# Side-chain changes in a nanobody designed against a response regulator receiver domain

The target, from a response regulator receiver domain-containing protein: MYYSCAIVDDEQHAIDVLLDYIEDTHFLRLADAFDNPVDALKTISAGDQIDFLFLDIDMDGMKGTELSQHLRSKARFVIYASSHLENEVRRIDSNFECYLGKPISMKRFTGTIDKLLRLNNLPMNN

The starting binder, a nanobody (VHH): DVQLQESGGGLVQAGGSLRLSCAASGSTFRPYVMGWWRQAPGKEREFVARIDRQGFTSLADSVKGRFTISIDSAENTLALQMNRLKPEDTAVYYCFAFLRKYYWGQGTQVTVSS

Co-folded model of the target and the binder:
Amino acid sequence: MYYSCAIVDDEQHAIDVLLDYIEDTHFLRLADAFDNPVDALKTISAGDQIDFLFLDIDMDGMKGTELSQHLRSKARFVIYASSHLENEVRRIDSNFECYLGKPISMKRFTGTIDKLLRLNNLPMNN
Amino acid sequence: DVQLQESGGGLVQAGGSLRLSCAASGSTFRPYVMGWWRQAPGKEREFVARIDRQGFTSLADSVKGRFTISIDSAENTLALQMNRLKPEDTAVYYCFAFLRKYYWGQGTQVTVSS
């Protein structure tokens, strides 16, 4: 079983880090990655549900918290990947599922995924 | 450097079919995602279909049930089978691939006459 992942971040290096972590996690697959929120909105809105949506907050054209509101029905879990402190993110979106402070380590990435799956009684193995 | 080349476009009557192909140049190119976007004159580009490394597909609602996306592993080419074509499917179709960054083809014209 694979859980689908999508990445939306306007910084290539941030995309690369998450790509590497997803590729190293055998029960995850990359469904798509976007360097701008408008293309992400068009594509994800038109497609099937995504299990893990990793969103940067500060993007040109549309903030990640705004994008999250439009995509809520298309993402099982929204994870903000941000340089902002977690309490700052909670003031903007008090109902987000999870937060990954940049720079993101493999340990925090896997810890976050494992926590979300455990709390929702979802398997981590396929 | 990787270049994508589309083929298979053309003129077809409504209700007809076309099969688009996309070949990647380059010795080792194994993208995470490949797919198609389209753009009609004077309109914004629109997502059509994509397929990932595991073979999972996603299609735009406007083409579900009519279009099928696939990768021919023997020829390492992306294909888009377009059935029951409508005049509203008339557009330039662009192949894309994502491997750390997006690569785009030059586009192939599909024209559906009524």

The site on the target spans a helical stretch from Q12 to E23, a largely strand segment from R29 to F34, and another helical stretch from D39 to A46. It mixes acidic residues such as D16, E23 and D32 with nonpolar L19 and L30 and basic R29.

All structures here are computed, and every verdict on stronger, weaker or unchanged binding comes from calculation rather than measurement. Numbering is sequential along each chain and follows no antibody scheme. Each step is compared with the reference, the best design so far.

## Step 1: R100D

What happens when R100, in the binder's CDR3, becomes aspartate?

The result is a large predicted loss. The arginine forms salt bridges with the target's D16 and D20, rests against L19 and makes backbone-mediated hydrogen bonds with Q12 and D16. The variant cannot be placed reliably, probably because a negative charge now faces an acidic helix.

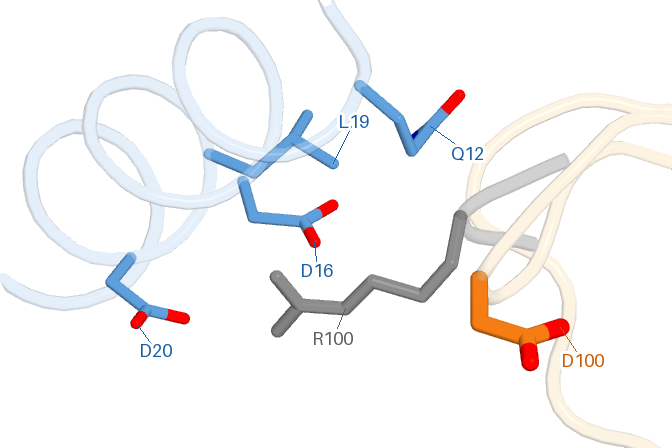
R100D beside target Q12, D16, L19 and D20, with the old side chain in gray, the new one in orange and target residues in blue. Only one of the repeated predictions is pictured each time, with dashes for its possible hydrogen bonds; the text follows the consensus of the predictions, so the two can differ.

## Step 2: Y32R

How does arginine fare in place of Y32 in the binder's CDR1?

Predicted binding is about the same, so tyrosine stays. Both side chains lie against the target's L19, E23 and L30, and a hydrogen bond to E23 becomes a salt bridge. Arginine's long stem seems to substitute for the ring, with no net benefit from its charge.

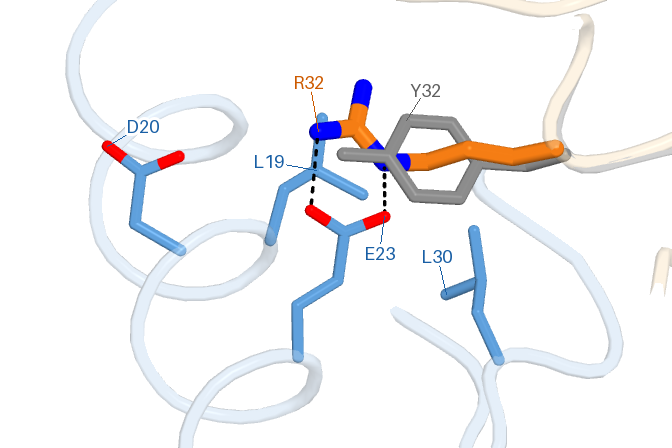
Y32R with target L19, D20, E23 and L30.

## Step 3: D52L and L59R

What follows from making D52L and L59R together in the binder's CDR2?

This is a far poorer predicted binder, with no dependable pose. In the reference, D52 pairs with the target's R29, while L59 only grazes A46 and G47. Losing the salt bridge is a plausible cause, though the new arginine may also contribute.

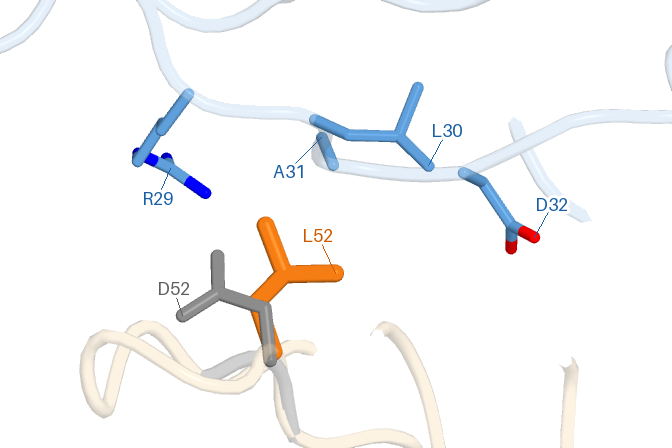
D52L laid onto the earlier design's pose, with target R29, L30, A31 and D32.

## Step 4: L59I

Does it matter if the binder's L59 becomes its isomer, isoleucine?

The prediction hardly moves, and leucine is kept. Isoleucine brushes the target's A46, where leucine brushes A46 and G47. At the fringe of the interface, a similar nonpolar side chain apparently makes little difference.

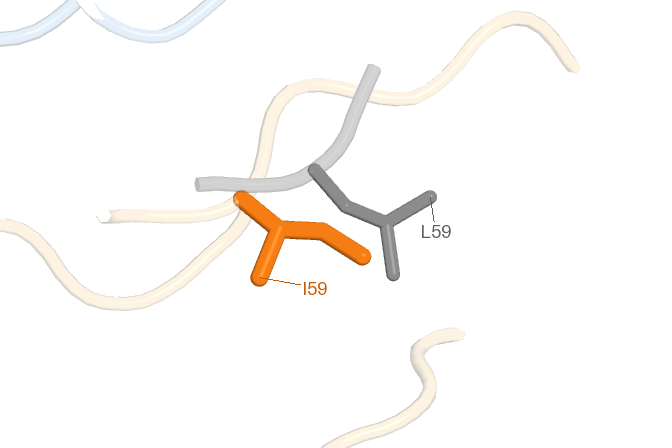
L59I, with no target residue near enough to be drawn.

## Step 5: L59K and R100Y

What is the effect of L59K in the binder's CDR2 combined with R100Y in CDR3?

A large predicted loss follows, and no trustworthy complex emerges. Tyrosine cannot reproduce arginine's salt bridges to the target's D16 and D20. That seems a likelier cause than the lysine at the fringe, but the changes are not separated.

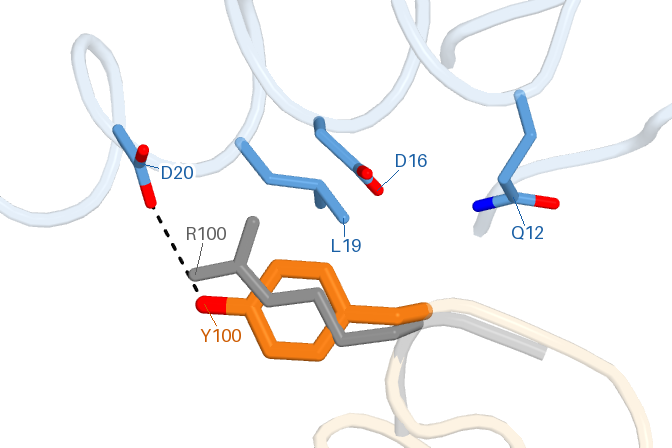
R100Y with target Q12, D16, L19 and D20.

## Step 6: Y32W

What does tryptophan do in place of the binder's Y32?

It brings a predicted gain, and this design becomes the reference. Tryptophan gives up the hydrogen bond to the target's E23, but still presses on L19, E23 and L30 and also reaches I22. Covering more of this largely nonpolar patch appears to outweigh the lost bond.

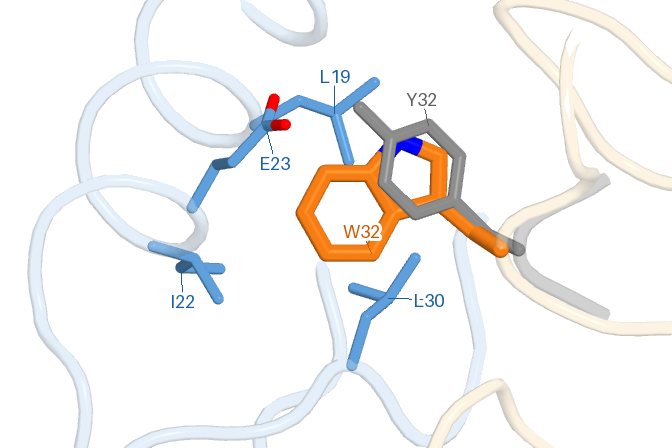
Y32W with target L19, I22, E23 and L30.

## Step 7: D52E and Y102H

How does the binder respond to D52E in CDR2 together with Y102H in CDR3?

The pair makes a better predicted binder, and both changes carry forward. The longer E52 keeps the salt bridge to the target's R29 and adds packing against R29, L30 and A31. H102 retains a hydrogen bond to the target's D32 but loses tyrosine's contacts with A33.

Elsewhere, binder R50 trades its packing and salt bridge with D32 for contact with A31, and binder D61 gains a backbone hydrogen bond with the target's A46. Glutamate's extra reach may help, but neither change can be credited alone.

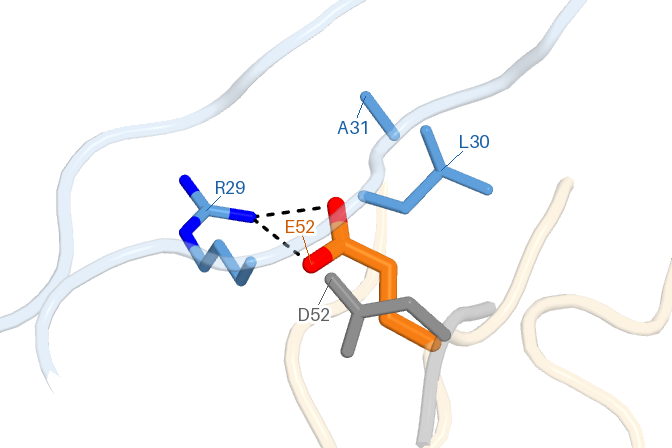
D52E with target R29, L30 and A31.

## Step 8: F56I and R100H

What comes of pairing F56I in the binder's CDR2 with R100H in CDR3?

The outcome is a predicted loss, so neither is kept. I56 still meets the target's R29 but no longer Y2, and binder E52 loses contact with L30. H100 preserves the backbone hydrogen bond to the target's Q12 but forfeits the bonds to D16 and D20, as expected of a shorter, mostly neutral side chain. Either change could be responsible.

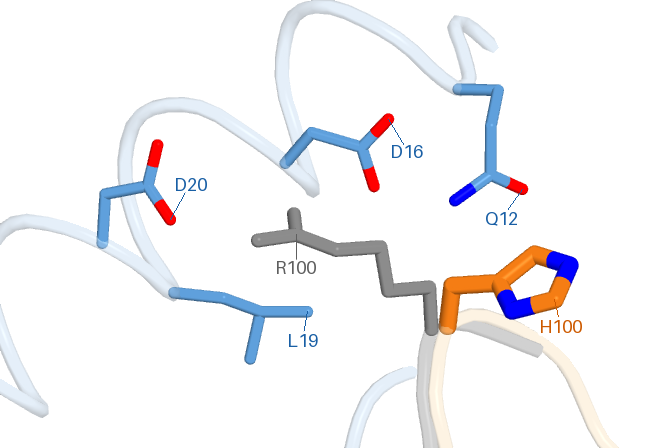
R100H with target Q12, D16, L19 and D20.

## Step 9: L99S

What if L99, in the binder's CDR3, becomes serine?

Serine gives a poorer predicted binder, and leucine stays. Both residues make only glancing contact with the target's L19, so the contacts do not explain the result.

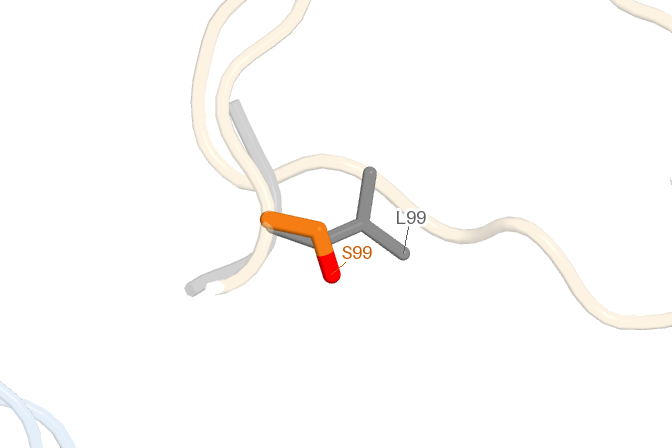
L99S, with no target residue close enough to appear.

## Step 10: F98V

How does the smaller valine compare with F98 in the binder's CDR3?

Valine yields a predicted gain and enters the reference. Phenylalanine sits against the target's L19, L30 and A33, whereas valine meets D32, and the whole binder shifts.

Binder W37 gains contact with the target's A46 and binder K101 with D35, while R50 comes near the target's like-charged R29. The framework loses the salt bridges from E44 and R45 to the target's K42 and D39, along with the packing of F47 against T43. Removing the ring may allow a better overall fit, though no single contact accounts for it.

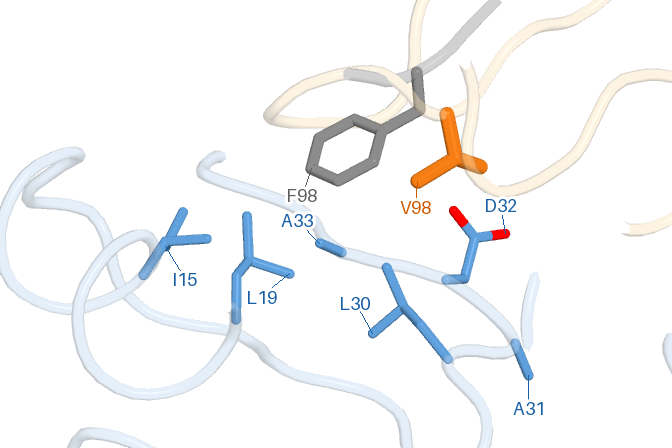
F98V with target I15, L19, L30, A31, D32 and A33.

## Step 11: R100H

In the shifted pose, what does the binder change R100H do alone?

It causes a large predicted loss. Histidine still leans on the target's Q12, but the backbone hydrogen bond to Q12 and the salt bridge to D16 disappear. Binder R50 is no longer close to the target's R29, yet any relief from that seems too small to compensate.

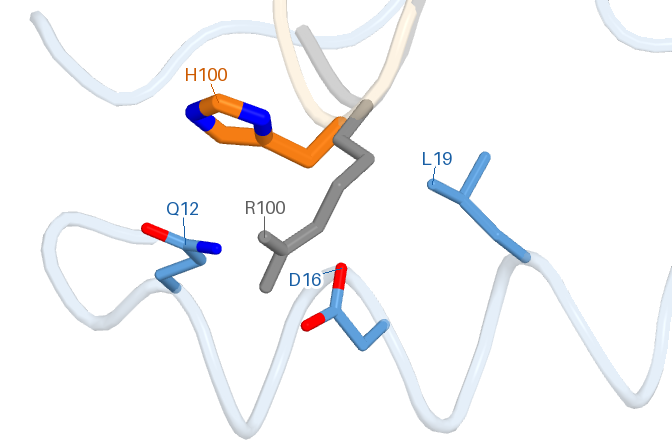
R100H with target Q12, D16 and L19.

## Step 12: W32Q

What happens with glutamine in place of the binder's W32?

The design becomes a much poorer predicted binder. Tryptophan spans the target's L19, I22, E23 and L30, while glutamine reaches only L30. It is probably too small and polar to cover the patch, which the longer arginine largely manages in step 2.

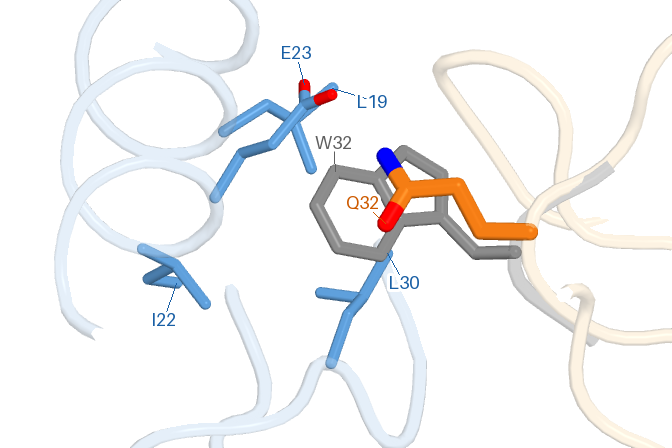
W32Q with target L19, I22, E23 and L30.

## Step 13: R50V and R100L

How do the nonpolar replacements R50V and R100L, in the binder's CDR2 and CDR3, fare together?

The predicted loss is large, and the variant has no convincing placement. Valine removes a positive charge near the target's R29, but also the side chain that rests on A31 and hydrogen-bonds to its backbone. Leucine cannot pair with the target's D16, which may be damaging enough by itself.

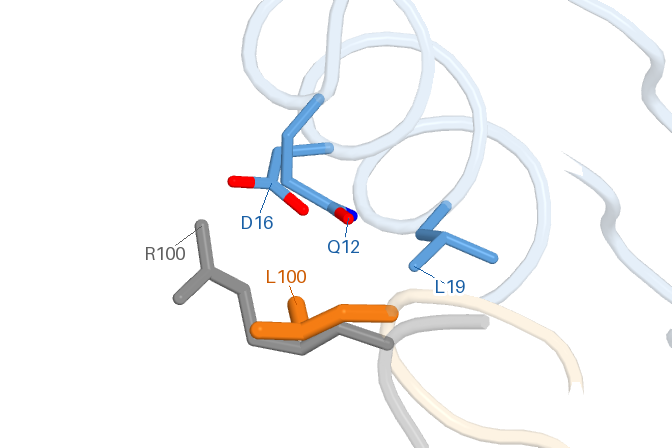
R100L laid onto the earlier design's pose, with target Q12, D16 and L19.

## Step 14: V98T

What results when the binder's V98 becomes threonine, similar in shape but with a hydroxyl?

Threonine makes a poorer predicted binder, so valine remains. It keeps the packing against the target's D32 and even adds a hydrogen bond to it, so the contacts offer no clear cause. Perhaps that bond does not repay the cost of stripping water from the hydroxyl.

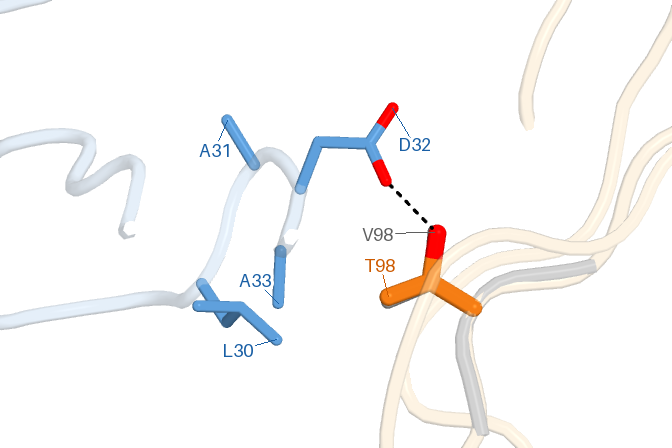
V98T with target L30, A31, D32 and A33.

## Step 15: R50S and R100N

What do the neutral, polar replacements R50S and R100N do to the binder?

Together they produce a large predicted loss. S50 has no lasting contact with the target, where arginine holds A31. N100 keeps the contacts with the target's Q12 but lacks the salt bridge to D16. Binder W32 also loses the target's L19, and binder F56 loses Y2. The blame cannot be divided, but holding Q12 does not rescue this pair.

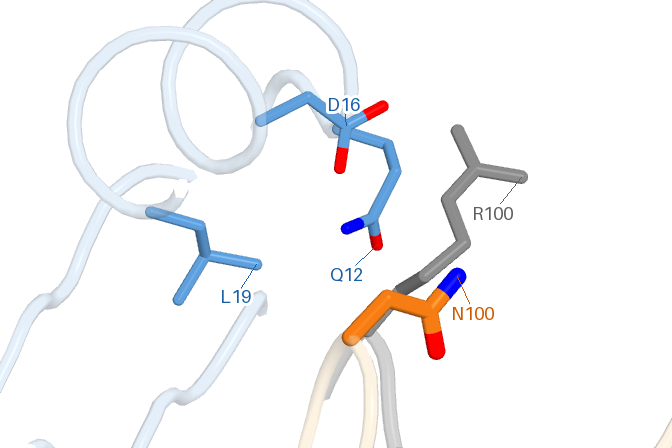
R100N with target Q12, D16 and L19.

## Step 16: W32F and R100P

What is the effect of W32F in the binder's CDR1 alongside R100P in CDR3?

This variant is a far poorer predicted binder, and its pose is uncertain. Phenylalanine offers less surface to the patch around the target's L19 and L30. Proline cannot form the salt bridge to the target's D16 and may distort the loop. Both changes could contribute, and neither is kept.

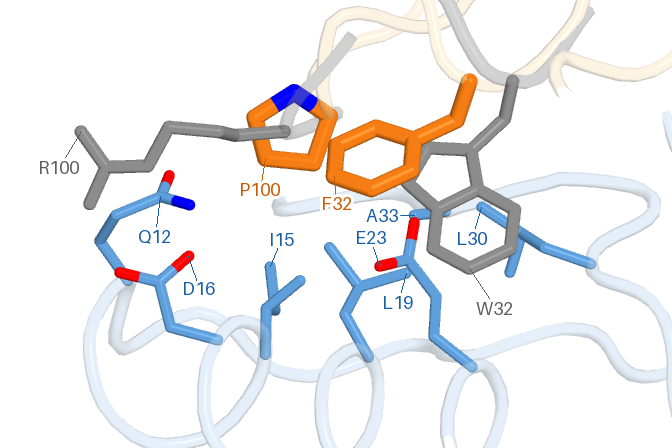
R100P and W32F with target Q12, I15, D16, L19, E23, L30 and A33.

## The resulting design

The best design overall is the reference from step 10, carrying Y32W, D52E, F98V and Y102H. It is a far better predicted binder than the start, and its interface is modelled with confidence.

Its sequence: DVQLQESGGGLVQAGGSLRLSCAASGSTFRPWVMGWWRQAPGKEREFVARIERQGFTSLADSVKGRFTISIDSAENTLALQMNRLKPEDTAVYYCFAVLRKHYWGQGTQVTVSS

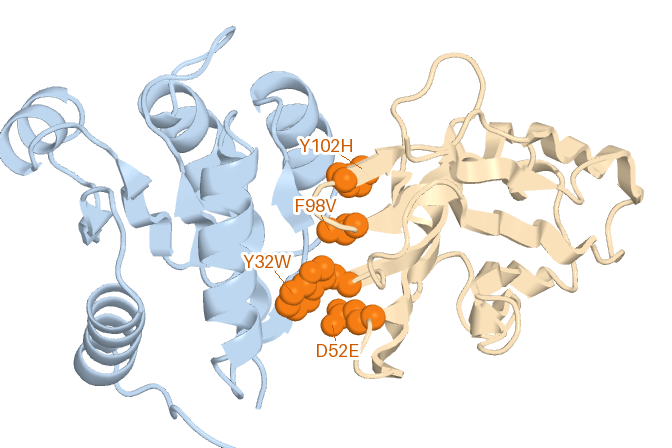
The whole final complex, with the target in pale blue, the binder in pale orange and the side chains that differ from the start as orange spheres.

## What this target wants from a binder

Along the target's helix from Q12 to E23, the predictions favor arginine at binder position 100, pairing with D16 and holding Q12. They also favor a large side chain at position 32, with tryptophan the best of those tried for covering L19, I22, E23 and nearby L30. Binder R53, never varied, adds a salt bridge to E23.

Along the target's strand, they favor small, nonpolar valine at binder position 98 over phenylalanine or threonine. Binder E52 and H102 are favored as a pair, the acid meeting the target's R29 and the histidine meeting D32, A33 and F34. The modelled interface also sets binder R50 against A31, F56 against Y2, K101 against D35, and framework W37 and W104 against the helix from D39 to A46, though none of these is tested alone.

Above all, the predictions argue against replacing the binder's R100, since every design lacking it fares worse. They also disfavor a smaller polar residue such as glutamine at position 32 and serine at position 99. An added salt bridge or hydrogen bond, as in Y32R and V98T, does not by itself bring a predicted gain.